The target was an SCP2 sterol-binding domain-containing protein from Actinomycetota.

Target sequence: MTTGTSERRRSPAAAFFDDLAGRGCEPLLKNVSGTIRFDLDDGGRVEHWSVSIDEGDVAVSHSRARADAVIRLAKSTFEGMIGGRVNAMAATLRGELVAEGDLSLMTMFQRVFPGPAGT

Starting nanobody, numbered sequentially along its chain: EVQLVESGGGLVEAGGSLRLSCVASGLTSSLQFMAWFRQVPGQEREFVSHINRRGRQTYYADSVKGRFTISRDNAKNAMYLQMNELKPDDTAVYYCAATTSRLVYDDDPSDYDFWGQGTQVTVSS

Modelled complex:
């Protein structure tokens, strides 16, 4: 039995993107098409998560692909957002999130984050 | 099952251009990413470029960025690699690859389930 320490520990961010890709077609994004890249700053190292959405059909690459919108923020802030502890709009107003490109696409994508307080 | 057949390789002078094609057949509707890899004898297969099913997400190795363009035509179940400004260092066997996974993590050969037989590209100086 290979129950030893995992050779690669999955962060909450990686788990989020893995889950999102595994859904295939995401109903909350059914009228959404475009590409979004998340640049997550983890202590000076930047992870890239490139998401393609075609009328809700999602594919993800852990690469710095070109995108219609690029969102940059600390990895800890992103993980707070997917955990329901950080509101995306509030983080934007506090300057914790920088967005470039198609802002309407980002607004529509936020639907996949948990709602108020832990949903 | 999926079969991939590459074509378009050949001999070309440095600075020239070639266009590679890969035609997919079989259960192609489940493919989520297609890619080009290349291999020089005695070396590991090297990632060149990938494209998602809808053609909207593309990514290139630094060594080819700006010179190569990946594209696809879903009506023909085909993927293409337009190679411009070719250099002797681009000489290799080029492989078409594909996967049904909706997440491509490292773009190494283990991320891809199906492989073509390869087509030789030789760039003379």
């Amino acid at each position: 039995m290979t129950t030893g320490t995992s050779e690669r520990r999955r962060s909450p961010a990686a788990a989020f993107f893995d889950d999102l890709a595994g859904r295939g077609c995401e109903p909350l994004l059914k009228n959404v098409s475009g590409t979004i890249r998340f640049d997550l700053d983890d202590g000076g190292r930047v992870e890239h998560w490139s998401v393609s959405i075609d009328e809700g059909d999602v594919a993800v690459s852990h690469s710095r692909a070109r995108a219609d919108a690029v969102i940059r923020l600390a990895k800890s802030t992103f993980e707070g957002m997917i955990g329901g502890r950080v509101n995306a709009m509030a983080a934007t107003l506090r300057g914790e999130l920088v967005a470039e490109g198609d802002l309407s696409l980002m607004t529509m994508f936020q639907r996949v984050f948990p709602g108020p307080a832990g949903t | 099952e999926v079969q991939l057949v590459e074509s378009g390789g050949g001999l070309v002078e440095a600075g020239g251009s070639l266009r590679l094609s890969c035609v997919a057949s079989g259960l192609t509707s489940s493919l989520q990413f297609m890619a080009w890899f290349r291999q020089v004898p005695g070396q590991e297969r090297e990632f060149v470029s990938h494209i998602n099913r809808r053609g909207r997400q593309t990514y290139y190795a630094d060594s080819v960025k700006g010179r190569f363009t990946i594209s696809r035509d879903n009506a023909k179940n085909a993927m293409y690699l337009q190679m411009n400004e070719l250099k002797p260092d681009d000489t290799a066997v080029y492989y078409c690859a594909a996967t049904t996974s909706r997440l491509v993590y490292d773009d190494d050969p283990s991320d891809y389930d199906f492989w073509g037989q390869g087509t030789q590209v030789t760039v003379s100086s």

All structures and binding outcomes here came from computation, not measurement.

The first mutant combined L103P and D106S, and the bottom line was far poorer predicted binding. In the binder's CDR3 loop, Leu103 had rested against the target's Asp18 and Val60, while Asp106 only grazed target Arg8. The mutant could not be placed reliably on the target. Proline may have distorted a stretch whose neighboring residues made backbone hydrogen bonds to a target strand, though the swaps were not tested separately.

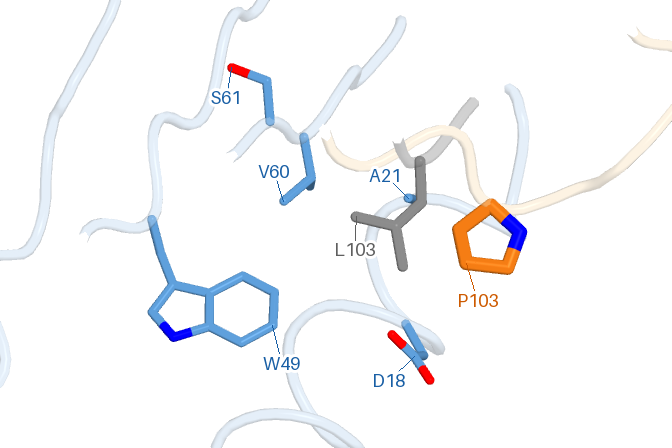
L103P near target Asp18 and Val60, with the old side chain in gray, the new one in orange and target residues in blue. Each close-up shows one of several predicted models, with close polar atoms joined by dashes; the text counts only contacts that most of the models share.

For the Q57F and L103S mutant, binding was expected to be weaker than the working design's, still the starting sequence. In CDR2, Gln57 had hydrogen-bonded to the backbone of target Ser50. Phenylalanine lay against the target's Ser50, Ser52, Ser61 and Ala65 but could not make that bond. The binder's Ser103 hydrogen-bonded to target Asp18 but gave up leucine's contact with Val60. Either exchange could have been costly.

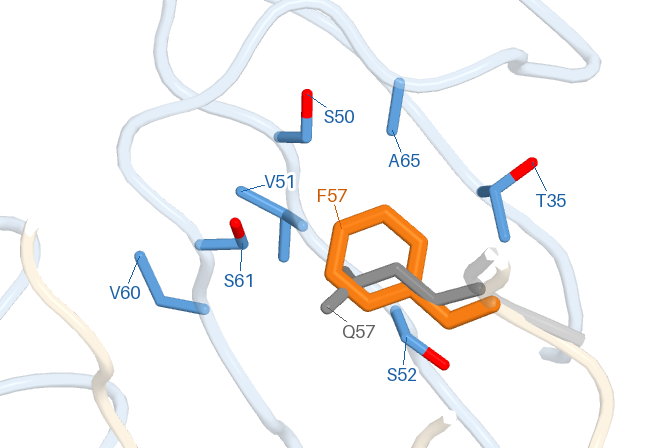
Q57F beside target Ser50, Ser52, Ser61 and Ala65.

When the binder underwent R54V and L103R, its complex was predicted to form far less readily. Arg54 in CDR2 had touched target Asp54 and formed a salt bridge with Asp57, a pairing unavailable to valine. The other swap put a long, charged side chain where leucine had met target Val60. No dependable model emerged to distinguish their effects.

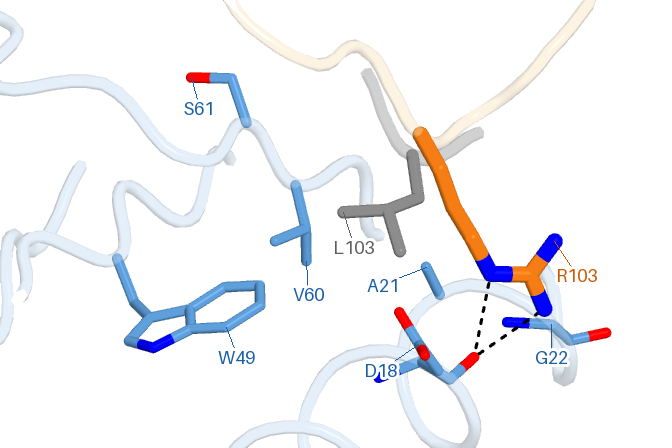
L103R near target Asp18, Ala21 and Val60.

The next entry, R102L with L103T, was a large predicted regression. The binder's Arg102 had lain along target Ala21 and Gly24, formed a salt bridge with Asp57, and hydrogen-bonded to the backbones of Val58 and Val60. Leucine lacked its charged tip, and threonine offered less nonpolar surface next door. Both were plausible liabilities, but the mutant's position on the target was too uncertain to tell.

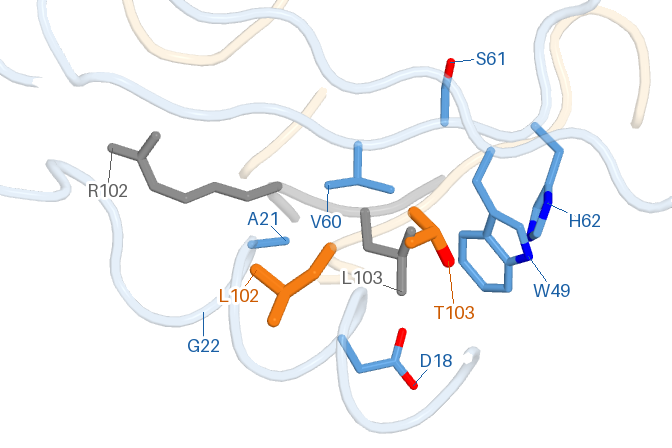
R102L and L103T near target Asp18, Ala21 and Val60.

When we introduced Y59L, we saw much looser predicted binding. Tyr59 in CDR2 had spread its ring across the target loop of Ser63, Arg64 and Ala65. With leucine, no trustworthy arrangement of the complex was found. Since this swap came alone, it suggested that the loop needed something beyond hydrophobicity, perhaps a broad, flat ring.

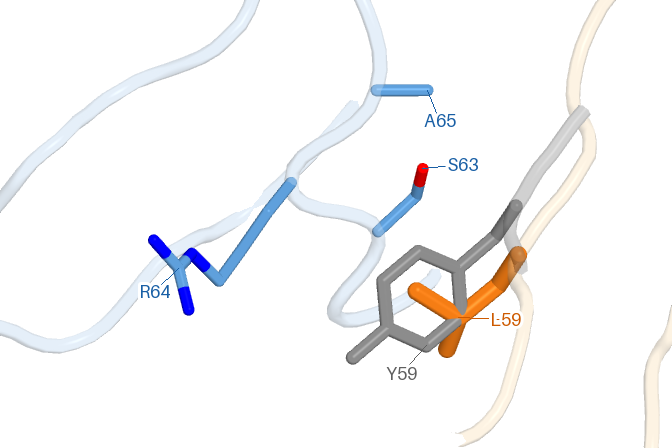
Y59L beside target Ser63, Arg64 and Ala65.

Together, T58D and L103I made predicted binding stronger. The binder's Ile103 kept leucine's contacts with target Asp18 and Val60 and also reached Phe17 and Ala21, suggesting that its branched shape fitted well between helix and strand. Asp58 in CDR2, like the threonine before it, only brushed target Ala65 and Arg66. Nearby, the binder's Val104 gained contact with Ser61, and its Tyr105 hydrogen-bonded to Asp18 while leaving Arg8 and His62. Neither swap could be credited alone, and both entered the working design.

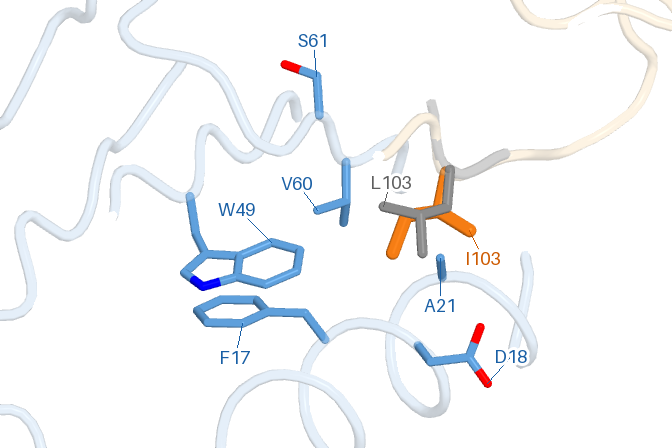
L103I among target Phe17, Asp18, Ala21 and Val60.

The bottom line on R102K was poorer predicted binding. Lysine preserved the salt bridge to target Asp57, the contact with Ala21 and the backbone pairing with Val60. It lost arginine's contact with Gly24 and hydrogen bond to the Val58 backbone. Positive charge was apparently not enough, and arginine's longer reach and wider tip probably mattered too.

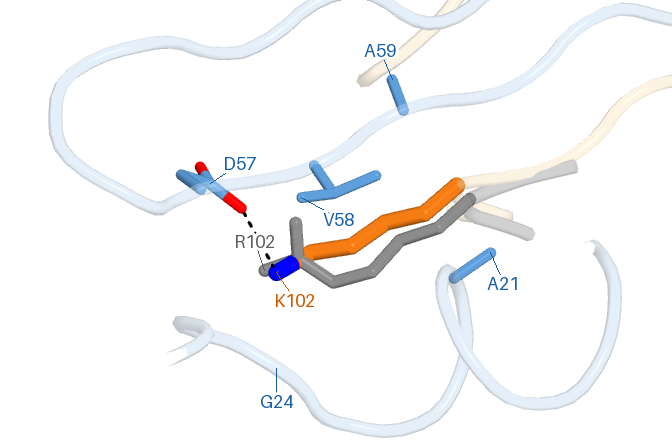
R102K near target Ala21, Gly24, Asp57 and Val58.

For the Y59S and Y105R mutant, binding was expected to be weaker than the working design's. The binder's small Ser59 scarcely reached target Ser63 and Arg64, which tyrosine had covered. In CDR3, Tyr105 had leaned on target Arg9 and Trp49 and hydrogen-bonded to Asp18, whereas arginine made only a backbone hydrogen bond to His62. Losing either ring could have accounted for the decline.

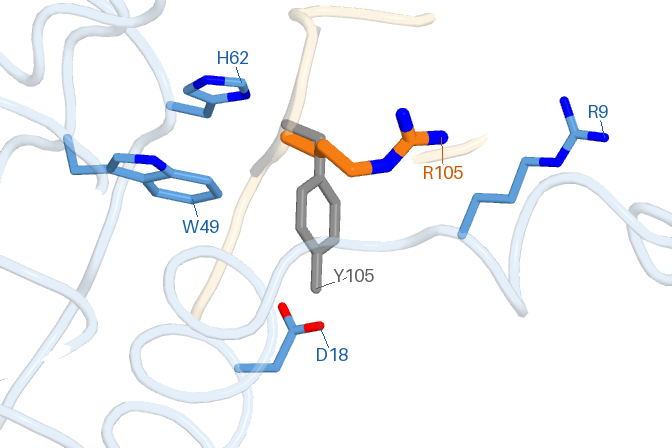
Y105R near target Arg9, Asp18, Trp49 and His62.

When the binder underwent R56E, its complex was predicted to form less readily. In the working design, this CDR2 arginine lay against target Gly34 and Thr35, but glutamate only skimmed Thr35 and Ser52. The shorter side chain lost contact, and its negative charge may also have been unwelcome near target Asp54, a salt-bridge partner of Arg56 in the starting model.

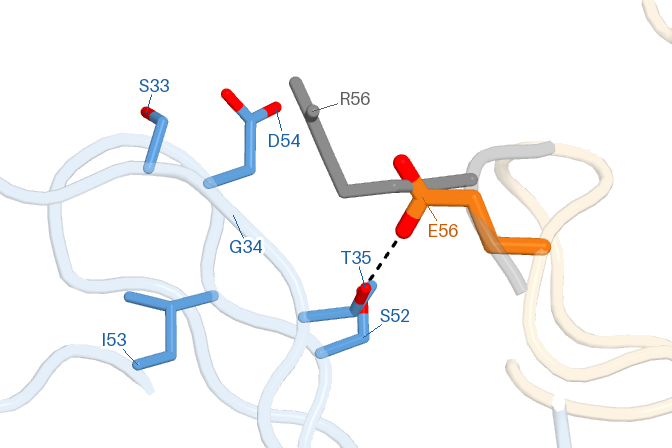
R56E near target Gly34, Thr35, Ser52 and Asp54.

The entry pairing N52G with R102Y was a predicted regression. Glycine removed the hydrogen bond from Asn52 in CDR2 to target Ser52. The binder's Tyr102 still covered target Ala21 and Gly24 and paired with the Val60 backbone, but lost the links to Asp57 and Val58. New hydrogen bonds from the binder's His50 to Ser61 and its Gln57 to Ser50 evidently did not make up for the combined losses.

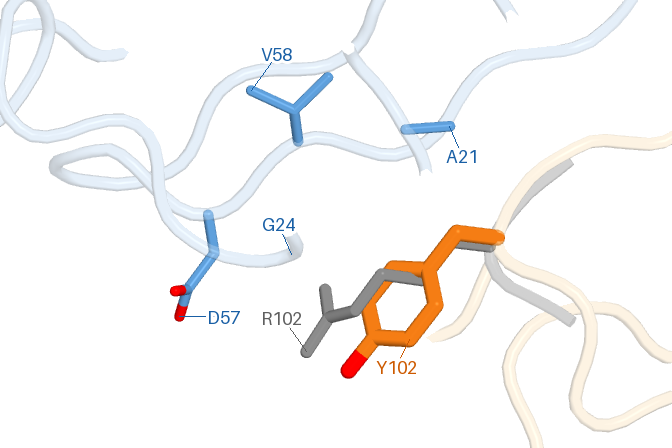
R102Y near target Ala21, Gly24, Asp57 and Val58.

When we introduced Y105T and S110N, we saw looser predicted binding. The binder's Thr105 made only glancing contact with target His62, abandoning tyrosine's interactions with Arg9, Trp49 and Asp18, although the neighboring Asp106 gained contact with target Ser63. Position 110 in CDR3 had no consistent target partner before or after. The missing ring was therefore the likelier cause, though it was not isolated.

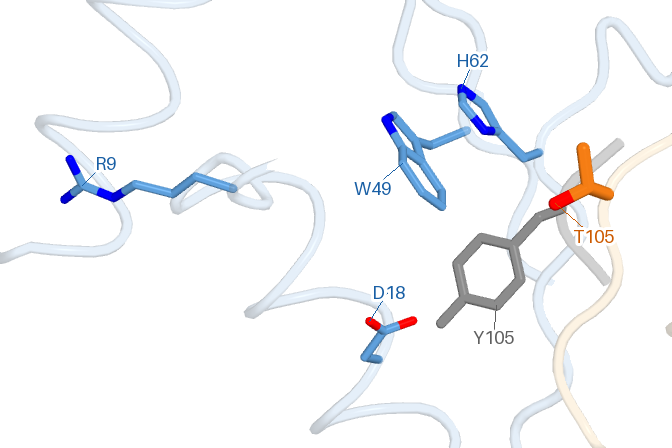
Y105T near target Arg9, Asp18, Trp49 and His62.

Y59D made predicted binding weaker. Aspartate kept contact with target Ser63 but lost Arg64, forming no salt bridge despite their opposite charges. A hydrogen bond gained between the binder's Gln57 and target Ser50 was not enough to compensate. As with leucine and serine, the result suggested that this loop favored coverage by a ring.

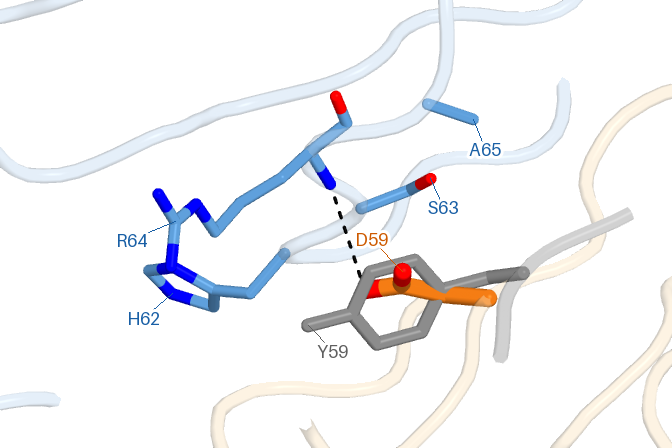
Y59D beside target Ser63 and Arg64.

The bottom line on R102M with D106Y was far poorer predicted binding. Methionine was long and flexible but could not reproduce arginine's salt bridge to target Asp57. The binder's Asp106 by now formed salt bridges with target Arg8 and Arg9, which tyrosine could not maintain either. The complex could not be modelled with confidence, so the cost of each lost charge remained unknown.

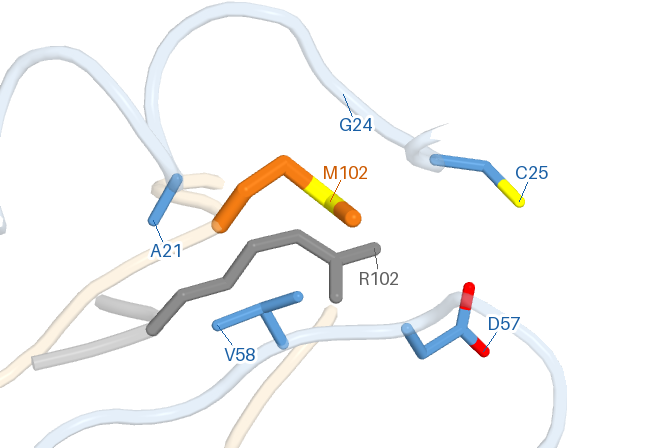
R102M near target Ala21, Gly24 and Asp57.

For the N52L and S110T mutant, binding was expected to be stronger than the working design's. The binder's Leu52 traded asparagine's hydrogen bond to target Ser52 for nonpolar contact with Ala59. Target Ser52 instead found hydrogen-bond partners in the binder's Arg56 and Gln57, while the binder's Arg53 lost its salt bridge to Asp57. Thr110, like serine, made no lasting target contact. Leucine's fit against alanine was a plausible explanation, but the swaps were only tested together, and both were carried forward.

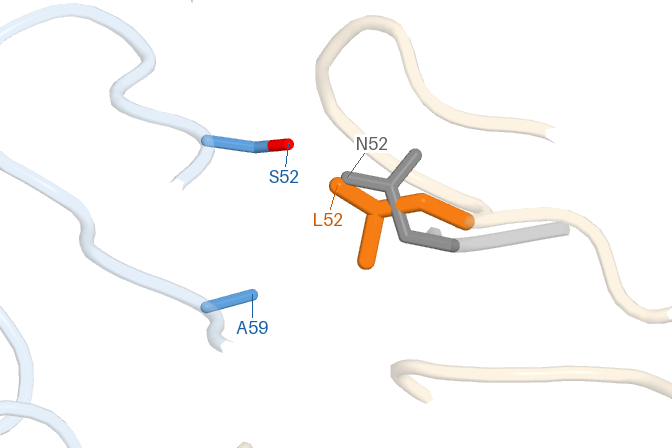
N52L beside target Ser52 and Ala59.

When the binder underwent D58N and R102L, its complex was predicted to form far less readily. In the updated working design, the binder's Asp58 formed a salt bridge with target Arg66, and its Arg102 still paired with Asp57. The swaps neutralized both side chains, and no reliable placement was found. This echoed the earlier Leu102 mutant, though again a second swap shared the possible blame.

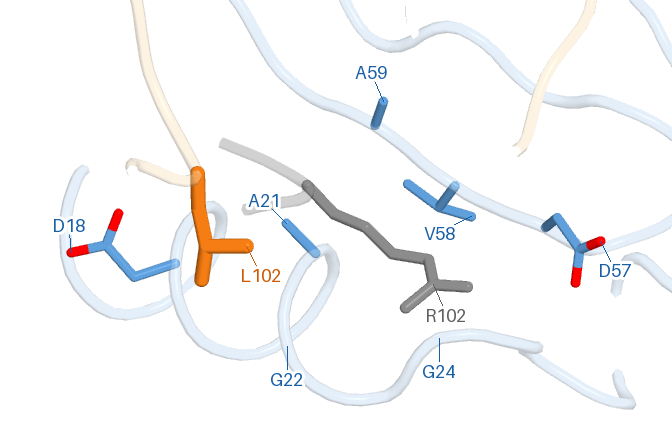
R102L near target Ala21, Gly24 and Asp57.

The entry for D111Y was a predicted improvement. Asp111 in CDR3 had no steady partner on the target, and tyrosine only just reached Arg9. Elsewhere, the binder's Tyr105 regained contact with target His62 but lost its hydrogen bond to Asp18, and the binder's Arg54 lost a salt bridge to Asp54. These contacts did not clearly explain the gain, which may have been an indirect effect on loop shape. The swap joined the working design.

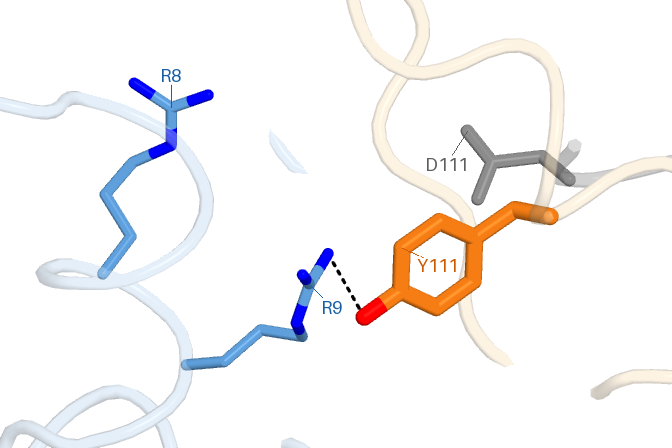
D111Y near target Arg8 and Arg9.

When we introduced Y59L into this newer background, we saw much looser predicted binding. Tyrosine had spanned target Ser63, Arg64 and Ala65, while leucine held only Ser63. A restored salt bridge between the binder's Arg54 and target Asp54 did not rescue it. The reduced coverage fitted the other swaps at this position, although it did not explain why leucine cost more than aspartate had.

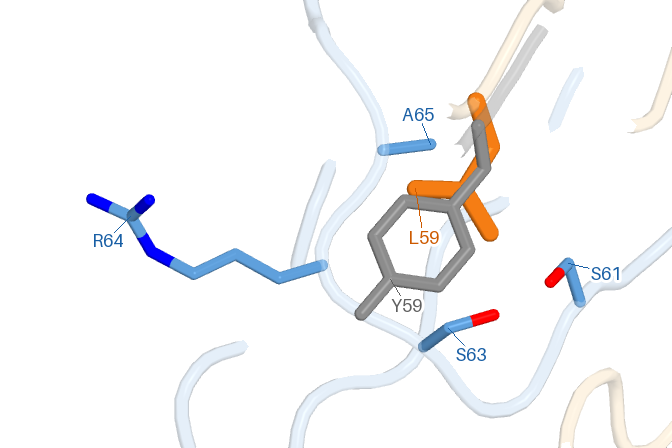
Y59L beside target Ser63, Arg64 and Ala65.

The best design overall carried N52L, T58D, L103I, S110T and D111Y. It was predicted to bind far better than the starting nanobody, with a confidently modelled interface.

Final sequence: EVQLVESGGGLVEAGGSLRLSCVASGLTSSLQFMAWFRQVPGQEREFVSHILRRGRQDYYADSVKGRFTISRDNAKNAMYLQMNELKPDDTAVYYCAATTSRIVYDDDPTYYDFWGQGTQVTVSS

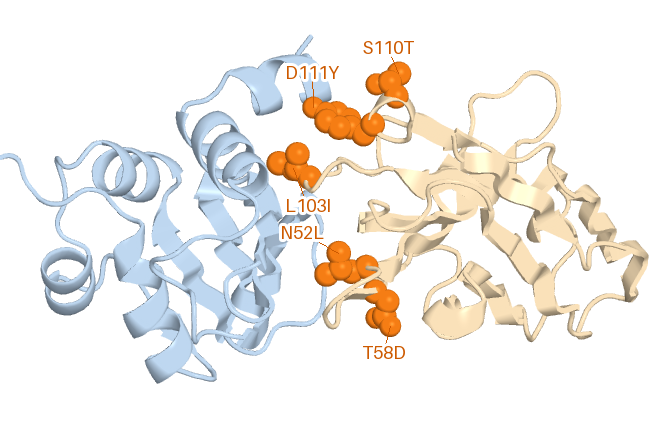
The final complex, with the target in pale blue, the binder in pale orange and side chains that differ from the start as orange spheres.

The predictions favored a binder whose CDR3 lay along the target's strand, with Arg102 and Val104 pairing with the backbones of target Val60 and His62. Position 102 was best served by arginine, which combined a salt bridge to target Asp57 with contact at Ala21 and Gly24. At binder position 103, the preferred design had a branched, nonpolar isoleucine against target Phe17, Asp18, Ala21 and Val60. Tyrosine was favored at binder position 105, against target Arg9, Trp49 and His62, and at position 59, across the Ser63 to Ala65 loop.

Around this core, the final model placed the binder's Phe33 and Leu52 against target Ala59, and its Gln57 in a hydrogen bond with Ser61. Charges were complementary, with binder Arg54 meeting target Asp57, and binder Asp107 and Asp108 meeting Arg8 and Arg9, respectively. Tyrosine was also favored at binder position 111, for unclear reasons.

The predictions argued most directly against replacing the binder's Tyr59 with a smaller side chain, exchanging Arg102 even for lysine, or making position 56 acidic. More tentatively, since the evidence came from paired swaps, they disfavored uncharged residues at 102, proline or polar residues at 103, and loss of the ring at 105.